The target is a GyrI-like domain-containing protein from Wielerella bovis.

Target sequence: MQTTLPVFRVAGLHAIIRVAHQADDLAALWQNWLQGSLKDTLPAFSKTVYCVRYDYQVDGSFSVIIGYLMANDTELEATVNDVWLPSQQYQVYTLSEKQYSAALSVWTQIAQGDLSRRFQADFESYPAFGDARVYVGIEGQVDISEEF

Starting minibinder sequence: NDDDDDAEGEELFSLAQLIRLRRLFQKVVRDGDDTELQRMLAGMSPEQRRAARKKLRRFKRQRRRQRQ

Computed backbone of the complex, before any changes:
């Protein structure tokens, strides 16, 4: 399934995911999110947890934020990181389980496939109810009139 | 009891709808303009409208707490 989403903001806990240590770095970030207070104190619009991949580097490293959908004008404490996902088209994958380990197998499939990725921002969604999903930004025509 | 289940009803909305609701809630709180929100709500099911109005109340409470 494919969908187009407008610009949106996610705010939460940040880490850099190193090429040779991706599984460990992701596990540590998730552990820190679950053990920390941000999940309880952030002024979240929705309780769905997002895991956003962005700032892809040539060496294969990238940034991740685990957090919530955030209102555009919400002021955040200096220690809270945010990212703005661009308006883009996504290829969508439904996860078999609502946990990030199921997303890792999907990312492996994506890396082995021929999807025309944009490498701007991609994300996973983990709602309280319903399916978890992976959204991968893909090349495509975006309706510019809605962005203005 | 409505306040105890913040995530309840979220499955009624697509991600695109949640992003749009967030923008429309900001217009209501910031500008007092609910015209587009009421138009969106008019196209929703009764269940969706109830869930959206519950989210709006929570959104307003969060904004008041930030100002205090």

All structures and binding outcomes here are computed predictions rather than measurements.

## Variant 1: E10Q

In the starting design, our first template, binder Glu10 on helix 1 hydrogen-bonds to target Ser46 and the Lys47 backbone. E10Q is predicted to be neutral, so the template stays. Gln10 lies against target Phe129 instead, while binder Glu11 takes over the bond to Ser46, which may offset the loss.

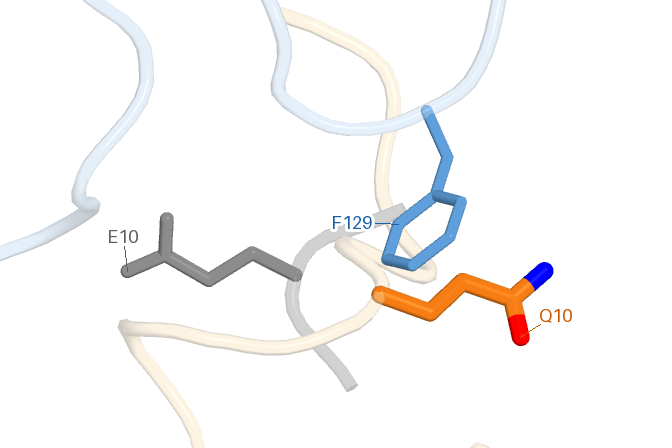
E10Q beside target Phe129, with the old side chain gray, the new one orange and the target blue. These views use one predicted model apiece and draw its polar contacts as dashes; the text goes by what most predictions agree on, which may be fewer bonds.

## Variant 2: F59N

F59N replaces a helix 4 ring that rests on target Phe45 and Ala71. The modelled interaction gets stronger, and this becomes the template. Asn59 has no lasting target contact, although binder Lys55 now leans on Phe45. Removing the ring may let its neighbours settle, but the contacts do not clearly explain the gain.

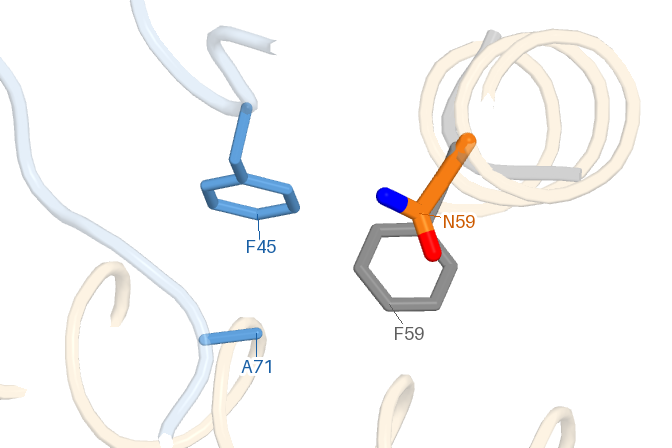
F59N with target Phe45 and Ala71.

## Variant 3: R22L

Binder Arg22, on helix 2, lies across target Phe45, Leu69, Met70 and Ala71. R22L is expected to help and is carried forward. Leucine touches the same residues, probably suiting this nonpolar patch because it buries no charge. Elsewhere, binder Arg23 gains a salt bridge to target Glu146, and binder Leu56 and Asn59 reach Phe45 as binder Phe25 leaves it.

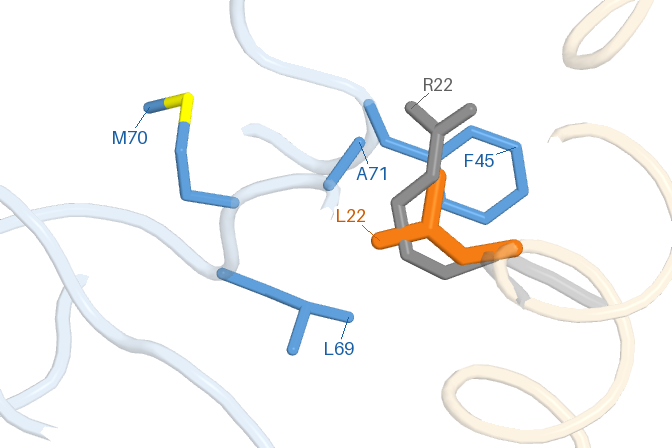
R22L with target Phe45, Leu69, Met70 and Ala71.

## Variant 4: R39A

R39A trims a helix 3 residue that has no stable contact with the target. The prediction is essentially unchanged, and the mutation is not kept. Ala39 is likewise outside the interface. The bridge from binder Arg23 to target Glu146 disappears without evident cost.

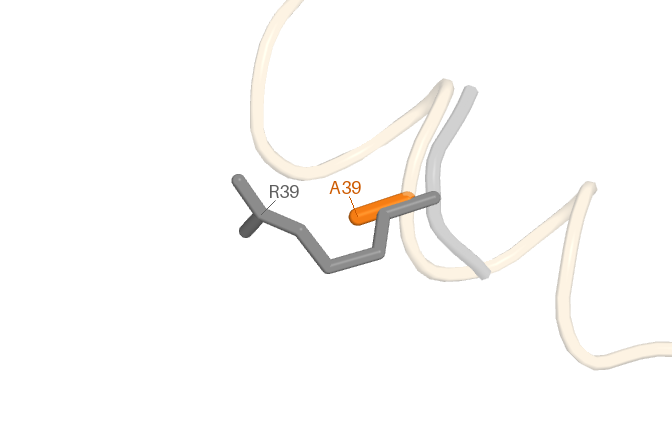
R39A, with no target residue near enough to draw.

## Variant 5: E10D

In the current template, binder Glu10 hydrogen-bonds to target Ser46 and Thr48. Shortening it with E10D is predicted to be neutral, and glutamate stays. Asp10 still bonds to Ser46 and also reaches the target Lys47 backbone, so either acid seems able to engage this loop.

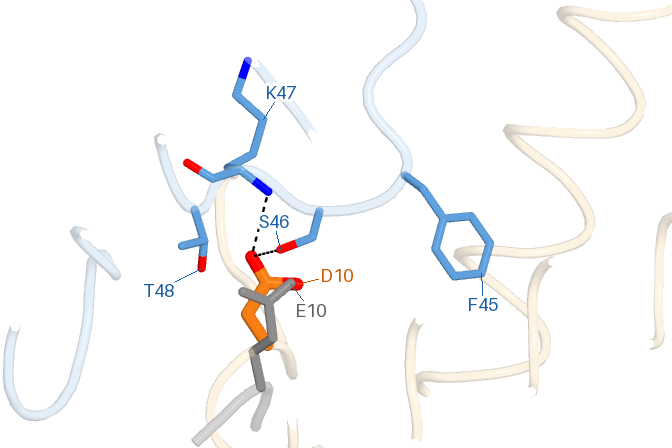
E10D with target Phe45, Ser46, Lys47 and Thr48.

## Variant 6: L22Y

L22Y puts an aromatic ring where binder Leu22 meets target Phe45, Leu69, Met70 and Ala71. The modelled interaction gets much weaker, so leucine remains. Tyrosine keeps those partners and even bonds to the Ala71 backbone, but binder Leu21, Leu56 and Asn59 all lose Phe45, while binder Phe25 regains it. The ring likely disrupts the surrounding packing more than a hydrogen bond can repay.

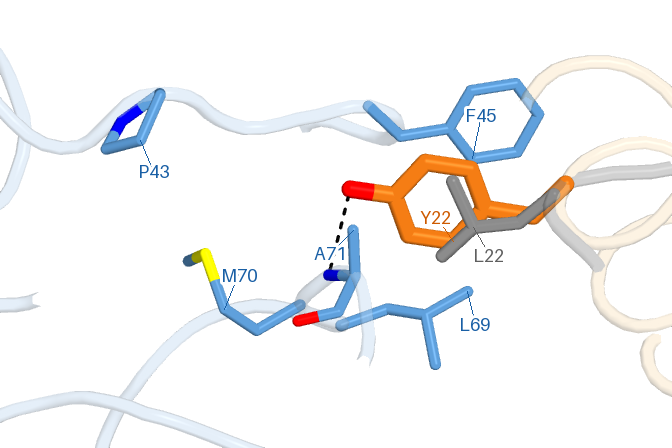
L22Y with target Pro43, Phe45, Leu69, Met70 and Ala71.

## Variant 7: R23L

Binder Arg23, on helix 2, pairs with target Glu146. R23L is predicted to be deleterious and is dropped. Leu23 only grazes target Asn72. The broken salt bridge is an incomplete explanation, since R39A loses it harmlessly; leucine may also be poorly suited to this polar edge.

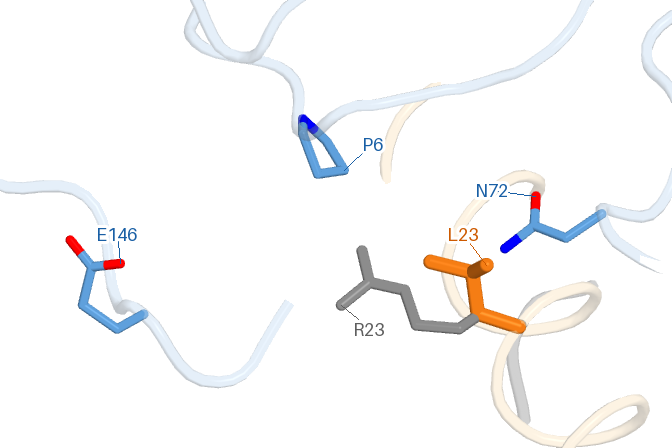
R23L with target Pro6, Asn72 and Glu146.

## Variant 8: L18W

L18W enlarges a helix 2 residue that just brushes target Phe45 and Leu69. This is expected to hurt badly, and the template stands. Trp18 sits against Phe45, as binder Phe25 now does, but binder Leu21, Ile19 and Arg23 lose target Phe45, Leu69 and Glu146, respectively. The indole probably wedges helix 2 out of position: a light contact need not mean spare room.

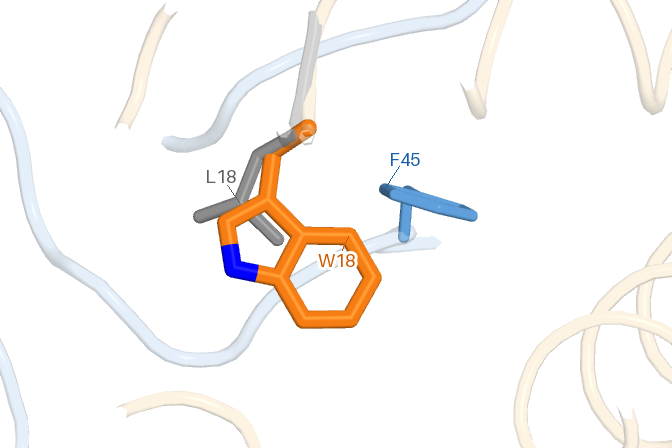
L18W with target Phe45.

## Variant 9: Q26P

Further along helix 2, binder Gln26 rests against target Ala71 and Asn72. With Q26P the modelled interaction gets weaker, so glutamine is retained. Pro26 touches target Asp73 instead. Proline lacks both glutamine's reach and a backbone amide hydrogen, so it may strain the helix as well as giving up the original contacts.

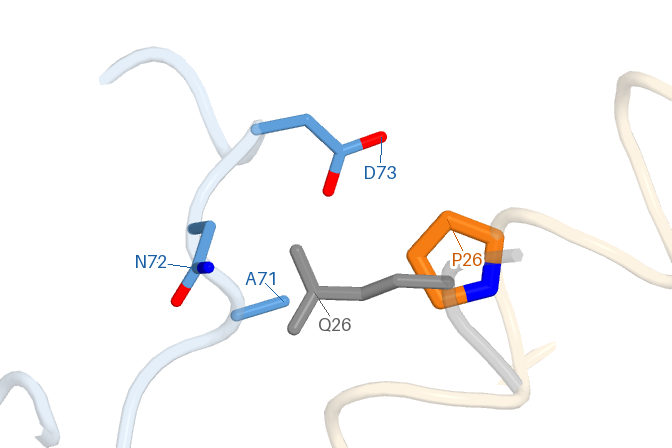
Q26P with target Ala71, Asn72 and Asp73.

## Variant 10: I19F

Binder Ile19, on helix 2, nestles among target Pro6, Phe8 and Leu69. I19F is predicted to be deleterious and is set aside. The ring keeps these contacts and adds target Leu5, but binder Leu15 loses target Tyr50 and binder Arg23 loses its salt bridge. The extra bulk seems to come at its neighbours' expense.

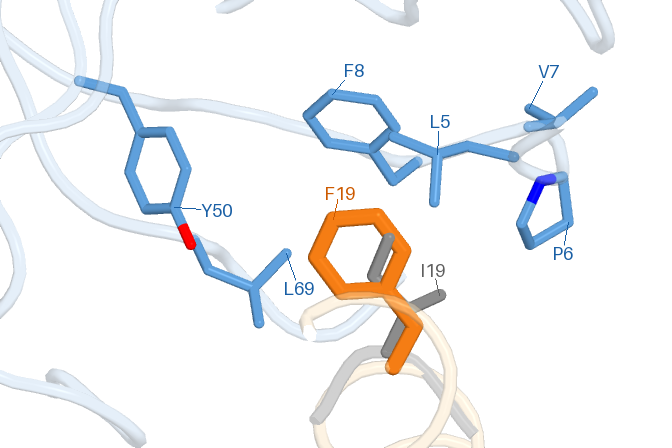
I19F with target Leu5, Pro6, Phe8, Tyr50 and Leu69.

## Variant 11: E8R

E8R reverses the charge of a helix 1 residue that only skims target Phe129. It is predicted to be beneficial and joins the template, although binder Arg23 again loses its bridge. Arg8 now lies against Phe129. Its long chain and flat, positive guanidinium group plausibly suit an aromatic ring better than a carboxylate does.

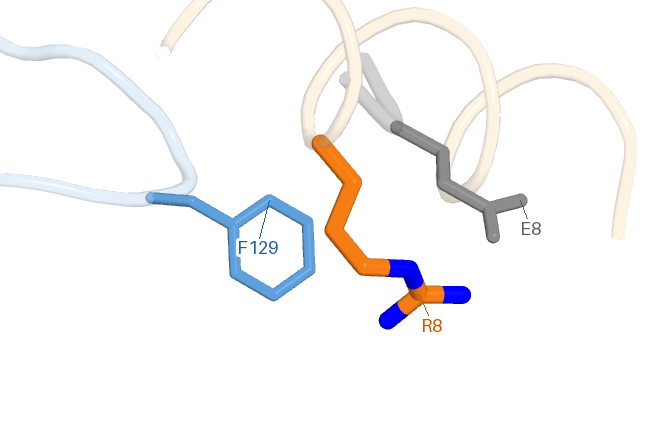
E8R with target Phe129.

## Variant 12: N59F

Binder Asn59 now touches target Phe45, and N59F restores the starting residue. The modelled interaction gets stronger, making this the new template. Phe59 rests on target Ala71, binder Leu18 and Phe25 engage Phe45, and binder Ile19 reaches target Leu5. Binder Leu56 leaves Phe45, and binder Gln26 loses a hydrogen bond to target Asp73.

Since the opposite mutation is favored in the starting design, the preference here appears to depend on context. Leu22, which shares this patch, may accommodate the ring better than Arg22 does, though position 8 has also changed.

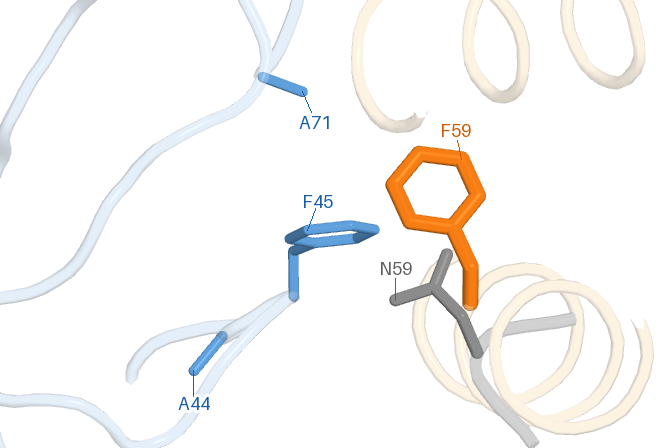
N59F with target Ala44, Phe45 and Ala71.

## Variant 13: R30K

Binder Arg30, on helix 2, makes only glancing contact with target Asp73. R30K is expected to make little difference and is not adopted. Lysine keeps the charge and the same marginal contact, suggesting little need for arginine's particular shape.

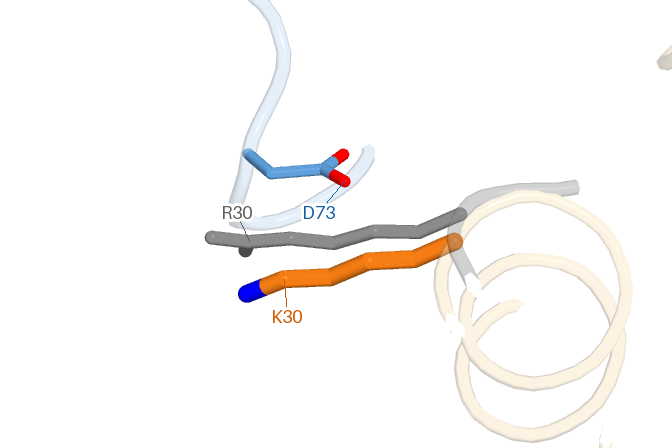
R30K with target Asp73.

## Variant 14: F59Y

F59Y adds a hydroxyl to the binder ring lying on target Ala71. The modelled interaction holds steady, and phenylalanine stays. Tyr59 touches target Phe45 and Ala71 only lightly, so close packing by this ring may not be essential.

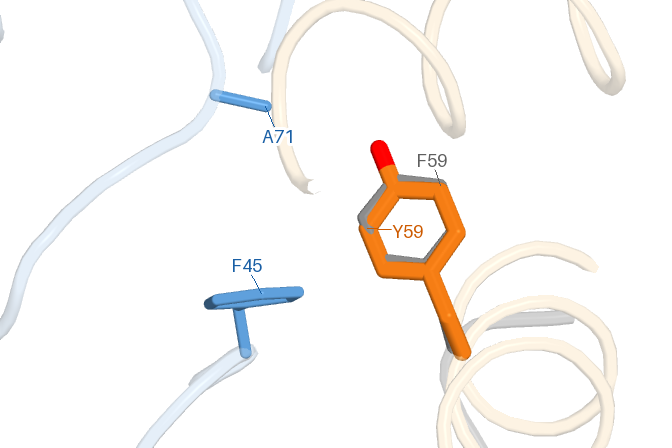
F59Y with target Phe45 and Ala71.

## Variant 15: Q66N

Near the end of helix 4, binder Gln66 leans on target Pro43. Q66N is predicted to be neutral, leaving the template as it is. The shorter amide still reaches Pro43, which probably explains the tolerance.

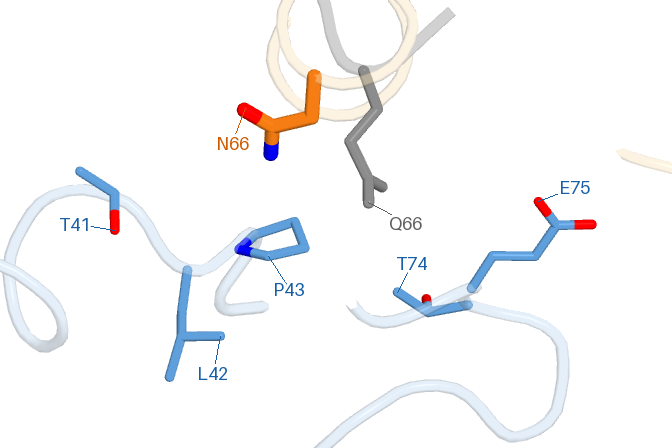
Q66N with target Thr41, Leu42, Pro43, Thr74 and Glu75.

## Variant 16: E10K

E10K puts a positive charge where binder Glu10 hydrogen-bonds to target Ser46. The mutation is expected to hurt and is discarded. Lys10 leaves Ser46 and merely brushes target Phe129. Binder Arg8 and Glu11 come off that ring, and binder Leu15 loses target Tyr135. Since glutamine and aspartate are tolerated, the trouble may be a positive side chain that cannot accept hydrogen bonds and unsettles helix 1.

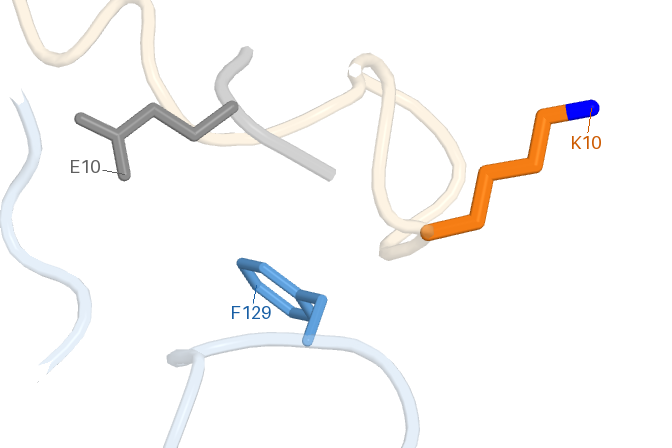
E10K with target Phe129.

## Variant 17: L15M

Binder Leu15, on helix 2, sits among target Leu5, Tyr50, Phe123 and Tyr135. L15M leaves the modelled interaction about the same and is not taken forward. Methionine trades Tyr135 for target Phe8 and keeps the rest, apparently an even exchange between similarly sized nonpolar side chains.

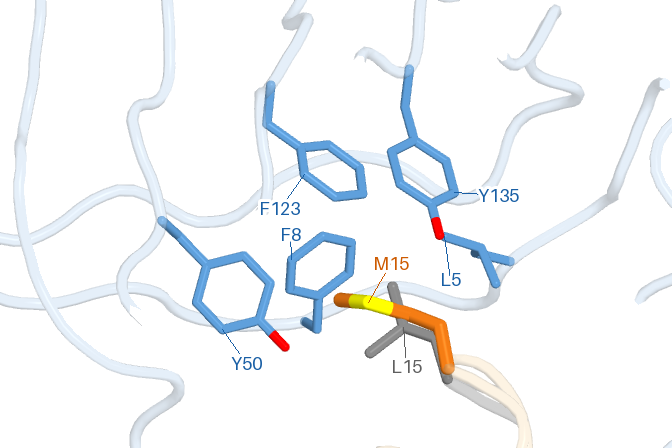
L15M with target Leu5, Phe8, Tyr50, Phe123 and Tyr135.

## Variant 18: R8D

R8D places a short acid where binder Arg8 lies on target Phe129. The modelled interaction gets weaker, so arginine is kept. Asp8 finds no steady partner, and binder Glu11 and Gln66 lose target Phe129 and Pro43, respectively. Arginine is thus favored over both acids, though charge and reach could each be responsible.

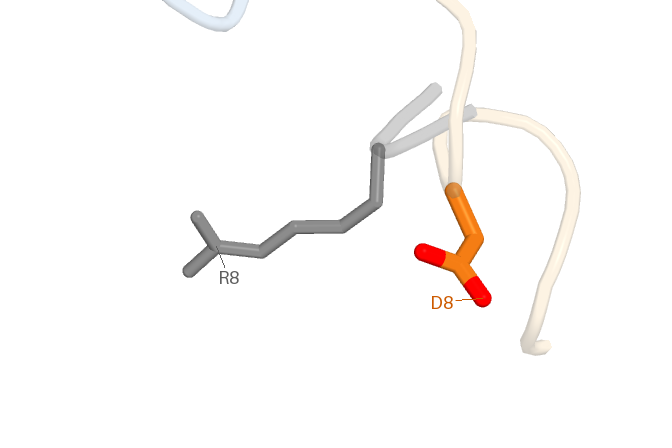
R8D, with no target residue near enough to draw.

## The final design and what the target wants

The best design is variant 12, which carries E8R and R22L, with position 59 back at phenylalanine. Its modelled interaction is much stronger than the starting design's, and its interface is predicted with confidence.

Final sequence: NDDDDDARGEELFSLAQLIRLLRLFQKVVRDGDDTELQRMLAGMSPEQRRAARKKLRRFKRQRRRQRQ

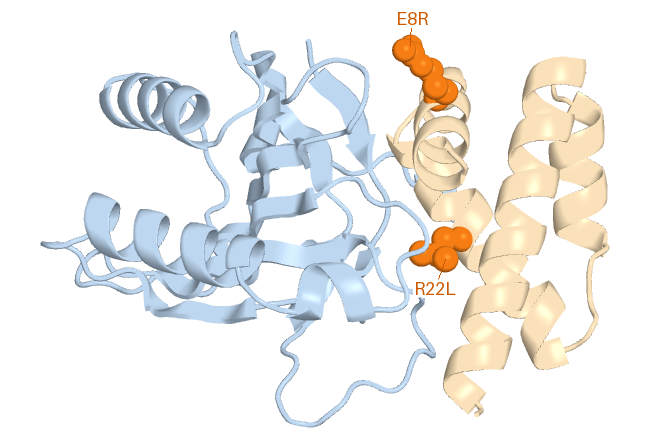
The final complex, with the target pale blue, the binder pale orange and side chains that differ from the start as orange spheres.

The predictions favor a helix 2 face of medium-sized nonpolar side chains. That means leucine or methionine at 15 against target Tyr50 and Phe123, isoleucine at 19 against target Pro6, Phe8 and Leu69, and leucines at 18 and 22 around target Phe45. Binder Phe25 extends this face, and binder Gln26 bonds to the target Asn72 backbone.

On helix 1, they favor arginine at 8 beside target Phe129 and a hydrogen-bond acceptor at 10 near target Ser46. On helix 4, phenylalanine or tyrosine suits position 59 once Leu22 and Arg8 are present. Binder Lys55 and Gln62 bond to the target backbone at Phe45 and Ala44, and binder Arg63 pairs with target Asp73, though no variant tests these. Positions 30, 39 and 66 tolerate the mutations tried.

Above all, the predictions disfavor bulky aromatics at binder positions 18 and 22, and less sharply at 19, even when the ring adds contacts of its own. They also argue against an acid at 8, lysine at 10, leucine at 23 and proline at 26.